The target was human interleukin-1 receptor antagonist protein: RPSGRKSSKMQAFRIWDVNQKTFYLRNNQLVAGYLQGPNVNLEEKIDVVPIEPHALFLGIHGGKMCLSCVKSGDETRLQLEAVNITDLSENRKQDKRFAFIRSDSGPTTSFESAACPGWFLCTAMEADQPVSLTNMPDEGVMVTKFYFQEDE

The starting design was a 79-residue minibinder: QELVTEEELRNMSMNELEALFRRKFGSSELIDSIFAALRRQYGRKLPDGNTPFRKLSREKLRELHQRVQAYIEFLERDQ

Backbone model:
Amino acid sequence: RPSGRKSSKMQAFRIWDVNQKTFYLRNNQLVAGYLQGPNVNLEEKIDVVPIEPHALFLGIHGGKMCLSCVKSGDETRLQLEAVNITDLSENRKQDKRFAFIRSDSGPTTSFESAACPGWFLCTAMEADQPVSLTNMPDEGVMVTKFYFQEDE
Amino acid sequence: QELVTEEELRNMSMNELEALFRRKFGSSELIDSIFAALRRQYGRKLPDGNTPFRKLSREKLRELHQRVQAYIEFLERDQ
């Protein structure tokens, strides 16, 4: 892992929260819920490009959108931006809004925004709500722990 | 080589860690935000910013170490 190494390897991952909610797209928004029957094929896998041993970019599988974290005034939000994840890995190391810091605790993983320290990728306790960010990851209000498994 | 080991971290305090970051990376809004977040999550479990991190549970210390290591690696990438 060393500084100076460039990563161009994209890998698809399966991701689901510890309450077993999976991600899907609804009205161009990433949502976490329980997919059943034929709807299980709506599950979105996540493209990952590592940029350091513990930092990575996250994209919706298919290469058209990436997760980004932006601060506007007092609000901090998760967005899907129309950008190709491989373009990020080749062009700009300074696009911090797309970088997440990965931390593992046993079998689970959390994802902290590099641009917005203290803000973590999360899902609501209730199903079919948008995937979002929280700055209170240990308060039991939002789910911030995920299973994160390489798709190969 | 410039990563802080878990043993080194356990013997440091929040104030010492912040001084190390500012000495190595300078001052910036990002550094301010990092330490605001770390104080919110870990500092409230300690009497003050001079208390060594070894007073945290072993699990919290390991978690803190992973995040600190990641921040350092990310910040070094930008230099």

Binder helix 3 lay across target P117, while helix 4 ran over target H54, I101 and A114. Salt bridges to target K96, E112 and D138 bordered this patch. All structures and binding effects here are a model's predictions, presumably reasonable but never measured.

## Candidate 1: T5→S + Q66→S

According to the prediction, the T5→S + Q66→S variant bound worse than the parent sequence, the best design so far. Binder position 5 lay off the interface. Q66 in helix 4 had hydrogen-bonded to the target's D104 backbone, whereas serine only grazed target S103, so shorter reach may explain the loss.

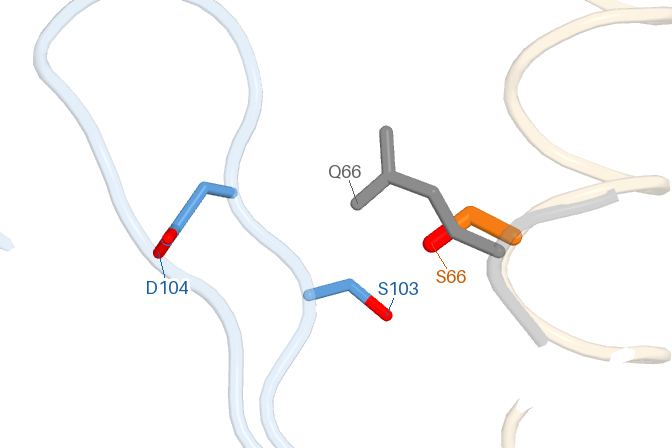
Q66→S beside target S103 and D104, with the old side chain gray, the new one orange and target residues blue. These views use one predicted model apiece and draw its polar contacts as dashes; the text follows the consensus of the predictions, so the two can differ.

## Candidate 2: S33→R + Q41→S + R77→A

Relative to the parent sequence, S33→R + Q41→S + R77→A made the modelled interaction neither stronger nor weaker. Binder R33 still rested on target P117 but approached the target's similarly charged K71. The other edits removed a hydrogen bond to target D138 and packing against target E52, at no evident net cost.

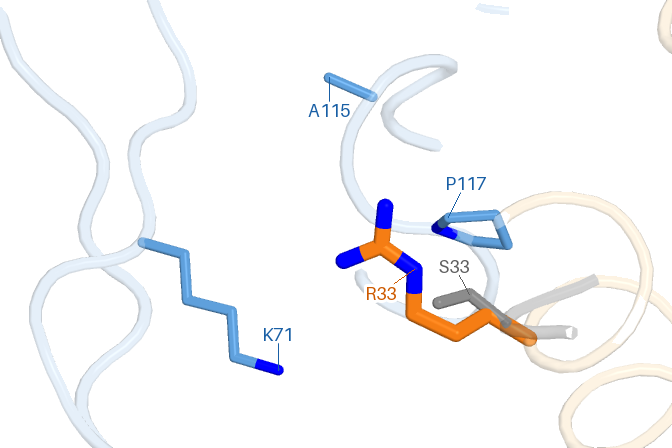
S33→R with target K71, A115 and P117.

## Candidate 3: F74→I

Predicted engagement of the target by the F74→I variant intensified greatly. On helix 4, phenylalanine had contacted target K96, A99 and A114. Isoleucine gave up A99, while binder Q66 gained contact with target S103 and binder E73 with target H54. The smaller, branched hydrophobe probably let the helix seat better. This became the parent sequence.

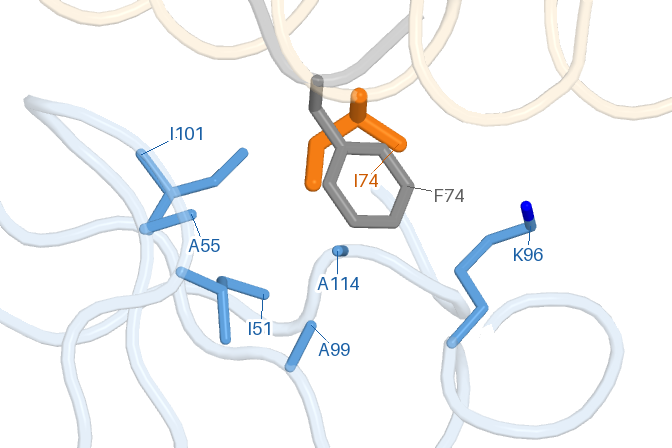
F74→I among target A55, K96, A99, I101 and A114.

## Candidate 4: L30→E + Q66→K + A70→R

The L30→E + Q66→K + A70→R variant was predicted to bind far worse than the parent sequence. Binder E30 formed a salt bridge with target K96, and binder R70 hydrogen-bonded to target H54 and S103. However, binder position 66 lost its contacts, the pose shifted, and the bridge from binder K60 to target D138 broke. Arginine may have been too bulky for alanine's place against target I101.

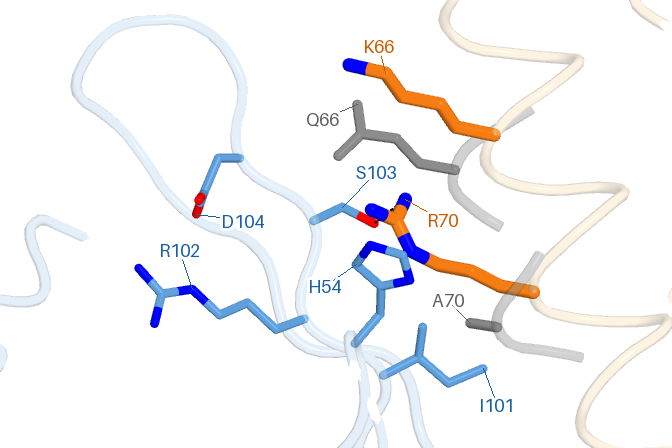
A70→R + Q66→K with target H54, I101, S103 and D104.

## Candidate 5: L30→Y + R40→K + K45→Y

Relative to the parent sequence, L30→Y + R40→K + K45→Y made the computed interaction stronger. Binder Y30 kept leucine's contacts with target K96 and P117, adding packing and a backbone hydrogen bond at target A114. Binder position 40 still only brushed target N135, and position 45 had no lasting contact. Their separate contributions were unresolved, and all three helix 3 edits were carried forward.

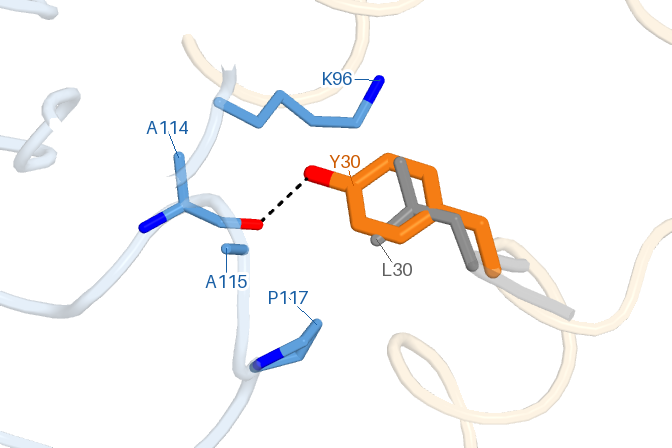
L30→Y with target K96, A114, A115 and P117.

## Candidate 6: V68→A + A70→G

Modelled engagement by the V68→A + A70→G variant intensified slightly. Binder position 68 had no stable target contact either way. Glycine gave up most of alanine's packing against target H54 and I101, but binder E73 and I74 now reached target A55. Removing bulk perhaps let helix 4 settle closer, offsetting glycine's usual cost in a helix. Both edits joined the parent sequence.

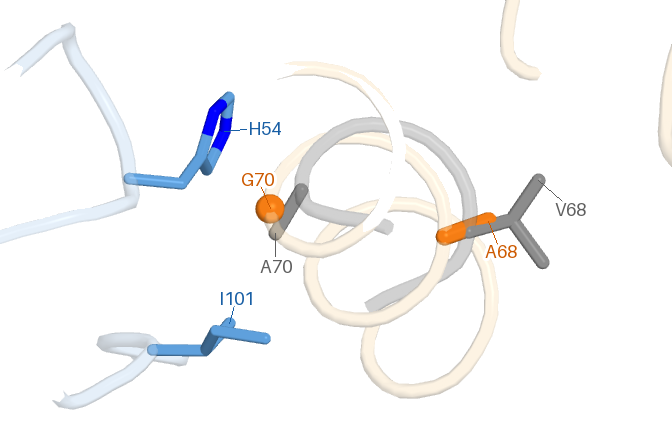
A70→G + V68→A with target H54 and I101.

## Candidate 7: Y30→V

According to the prediction, the Y30→V variant bound much like the parent sequence. Valine lost the ring's contacts with target A114 and P117 and only skimmed target K96. A new salt bridge between binder R77 and target E52 may have compensated, but the tyrosine appeared dispensable.

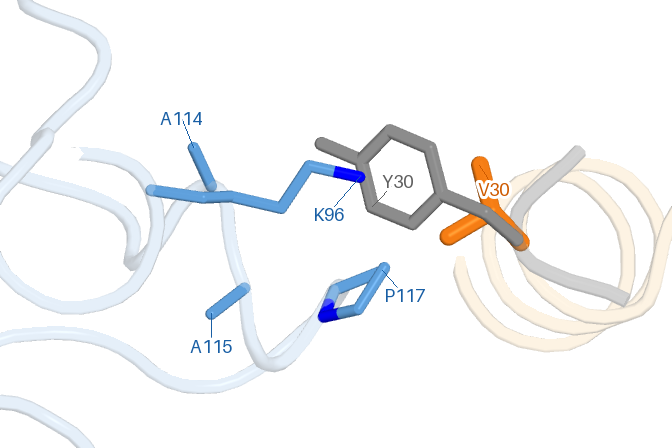
Y30→V with target K96, A114, A115 and P117.

## Candidate 8: Y30→I + Q41→V

Compared with the parent sequence, Y30→I + Q41→V made the predicted interaction far weaker. Neither new side chain held on to the target. Binder S33, I34 and A37 all left target P117, which met binder Y45 and P47 instead. Two beta-branched residues, which helices tend to disfavor, may together have disturbed helix 3, although a lone valine at position 30 had been tolerated.

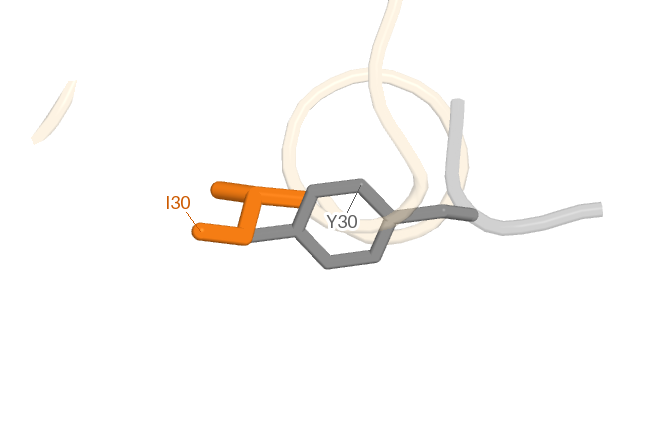
Y30→I, with the old binder laid onto the new pose.

## Candidate 9: R67→H + G70→W

Computed engagement by the R67→H + G70→W variant waned sharply. Histidine reduced the salt bridge with target E112 to a hydrogen bond and lost the packing against target F120. Tryptophan spread over target E52, A55, A99, I101 and A114, and the pose shifted. Despite its many contacts, the large ring plausibly acted as a wedge.

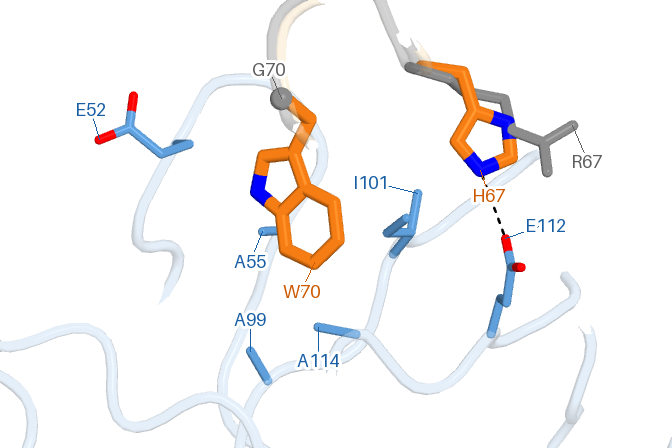
G70→W + R67→H with target A55, I101, E112 and A114, the old binder laid onto the new pose.

## Candidate 10: S33→Q + Q41→S + L75→I

The S33→Q + Q41→S + L75→I variant was expected to bind about as well as the parent sequence. Binder Q33 stayed against target P117, and binder position 75 remained off the interface. Shortening binder Q41 again removed its hydrogen bond to target D138, suggesting that this bond mattered little.

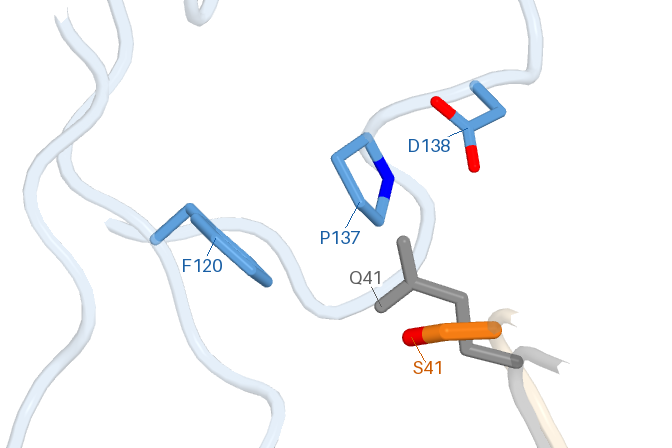
Q41→S with target F120, P137 and D138.

## Candidate 11: Q66→E

Relative to the parent sequence, Q66→E left the modelled interaction about as strong. Glutamate, similar in length to glutamine, preserved the packing against target H54 and S103 and the hydrogen bond to the target's D104 backbone. The nearby negative charge of D104 brought no apparent net penalty.

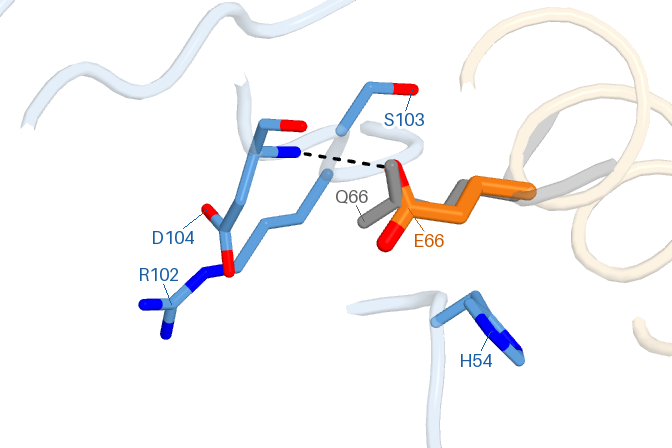
Q66→E with target H54, R102, S103 and D104.

## Candidate 12: S33→R + K40→R

Predicted engagement by the S33→R + K40→R variant persisted essentially unchanged. Binder R33 added a hydrogen bond to the target's A115 backbone, while binder R40 made only glancing contacts. Binder E73 lost its bond to target A55, so gains and losses may have cancelled.

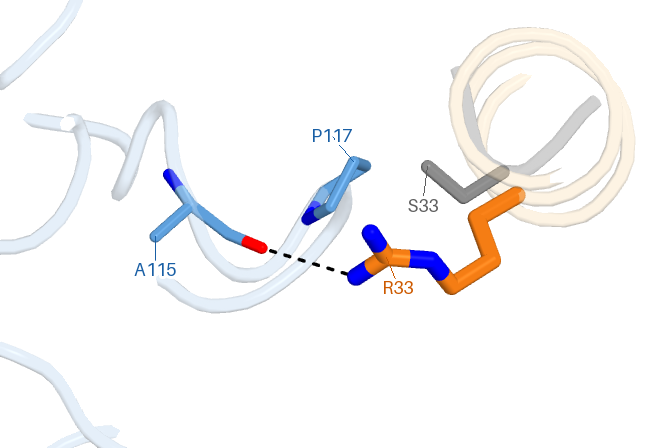
S33→R with target A115 and P117.

## Candidate 13: R22→K + K40→N

According to the prediction, the R22→K + K40→N variant bound no differently from the parent sequence. Binder position 22, in helix 2, made no lasting target contact. Asparagine, like lysine before it, scarcely reached target N135, so there was probably little to lose.

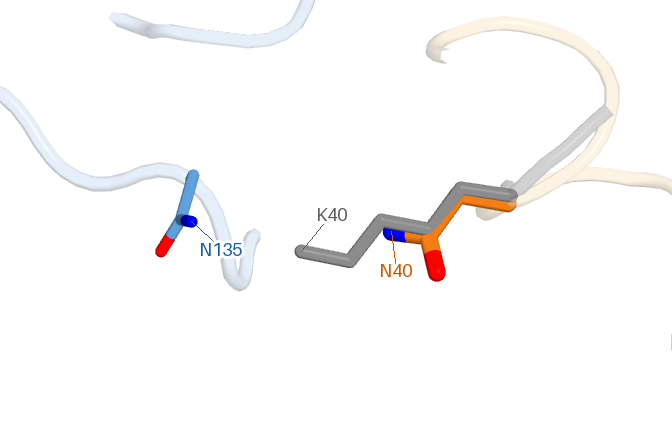
K40→N with target N135.

## Candidate 14: Y30→W + K60→R + R67→Y

Against the parent sequence, Y30→W + K60→R + R67→Y made the computed interaction far weaker. The binder could not be placed reliably, so no new contacts could explain the result. Tyrosine could not have preserved binder R67's salt bridge to target E112, but the other edits also altered interface residues and may have contributed.

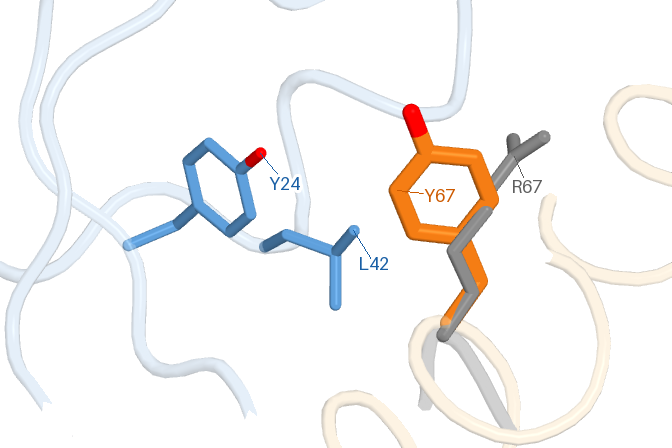
R67→Y with target Y24 and L42, the old binder laid onto the new pose.

## Candidate 15: D48→S

Modelled engagement by the D48→S variant held steady. This binder loop position had no persistent target contact with either side chain, which probably explains why its charge was expendable.

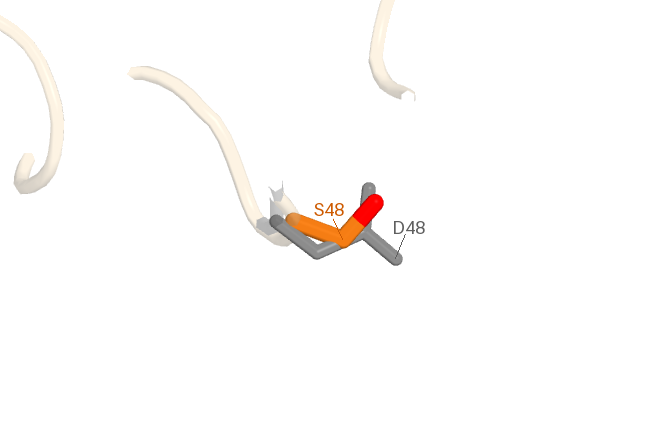
Close-up of D48→S.

## Candidate 16: Y30→L + E73→D

The Y30→L + E73→D variant was predicted to bind on a par with the parent sequence. Leucine lost target A114 but still covered target K96 and P117. The shorter aspartate dropped the bond to target A55 yet kept the hydrogen bonds to target H54, which seemed sufficient.

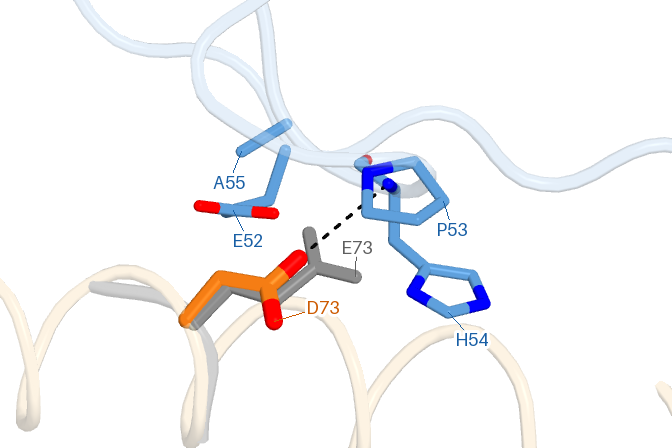
E73→D with target E52, P53, H54 and A55.

## Candidate 17: K40→Y

Relative to the parent sequence, K40→Y made the predicted interaction slightly weaker. Lysine had grazed target N135, and tyrosine merely grazed target N135 and M136. These contacts did not explain the small decline.

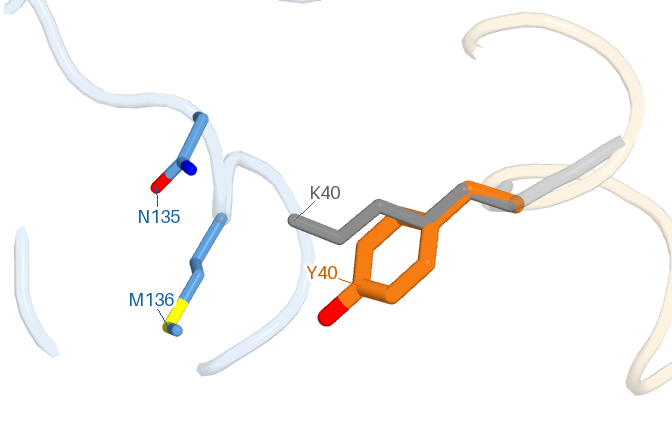
K40→Y with target N135 and M136.

## Candidate 18: Y71→M + R77→A

Computed engagement by the Y71→M + R77→A variant stayed about the same. Methionine lost tyrosine's hydrogen bond to target E112 but still lay against target I101, E112 and P117, suggesting that filling this space mattered more than the hydroxyl. Binder position 77 traded target I51 for target Q94.

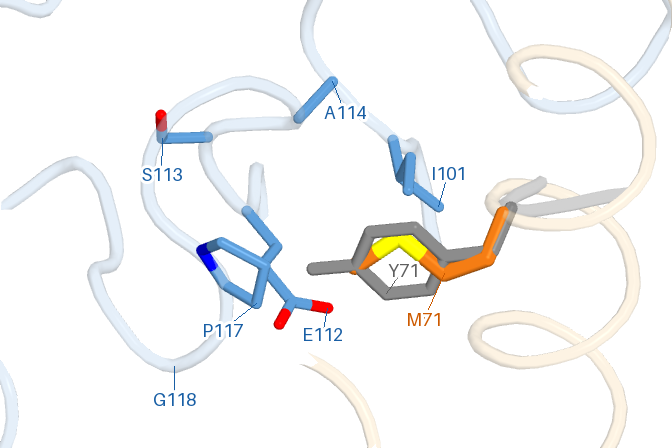
Y71→M with target I101, E112, A114 and P117.

## Candidate 19: S33→A + G70→A + I74→F

According to the prediction, the S33→A + G70→A + I74→F variant bound worse than the parent sequence. Binder A33 stayed on target P117, binder A70 met target I101, and phenylalanine added target I51 and A99. Yet binder Q66 lost target S103 and D104, and binder R67 left target F120. The restored bulk may have unseated helix 4, consistent with the isolated F74→I result.

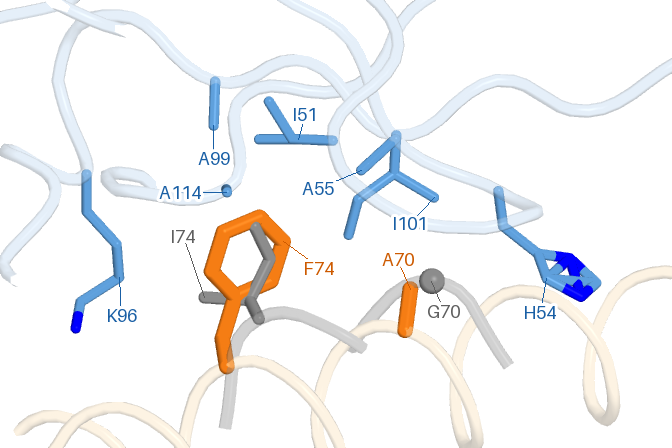
I74→F + G70→A with target I51, A55, K96, A99, I101 and A114.

## The resulting design

Candidate 6 was the best overall, with far better predicted binding than the start. It carried L30→Y + R40→K + K45→Y + V68→A + A70→G + I at position 74 from the earlier F74→I edit.

Its sequence was: QELVTEEELRNMSMNELEALFRRKFGSSEYIDSIFAALRKQYGRYLPDGNTPFRKLSREKLRELHQRAQGYIEILERDQ

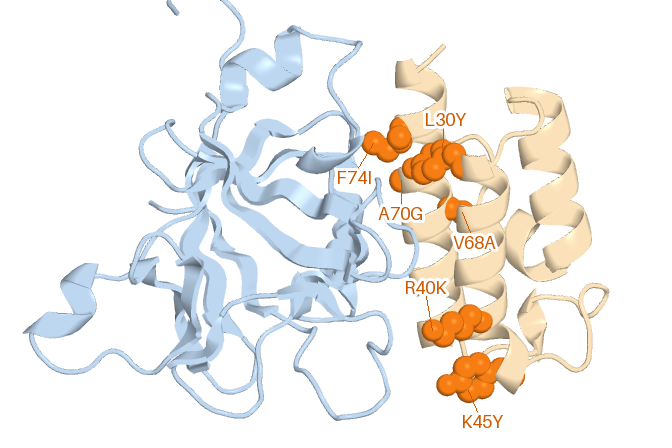
The whole final complex, with the target pale blue, the binder pale orange and side chains that differ from the start as orange spheres.

The predictions favored a closely seated helix 4. The clearest preference was for isoleucine over phenylalanine at binder position 74, against target K96 and A114. Binder position 70 suited glycine or alanine, and position 71 a sizeable packing residue, tyrosine or methionine. Around these, the favored designs kept glutamine or glutamate at binder position 66 for the target's D104 backbone, and an acid at binder position 73 for target H54. The best design also paired binder K60, R67 and D78 with target D138, E112 and K96, respectively, though none of these bridges was tested alone.

On helix 3, binder positions 30, 33, 34 and 37 covered target P117, with considerable freedom at 30 and 33. The predictions disfavored combinations that put a bulky residue at binder position 70, replaced binder R67, or placed beta-branched residues at both 30 and 41. Extra contacts at one position were a poor trade when the rest of the interface moved out of place.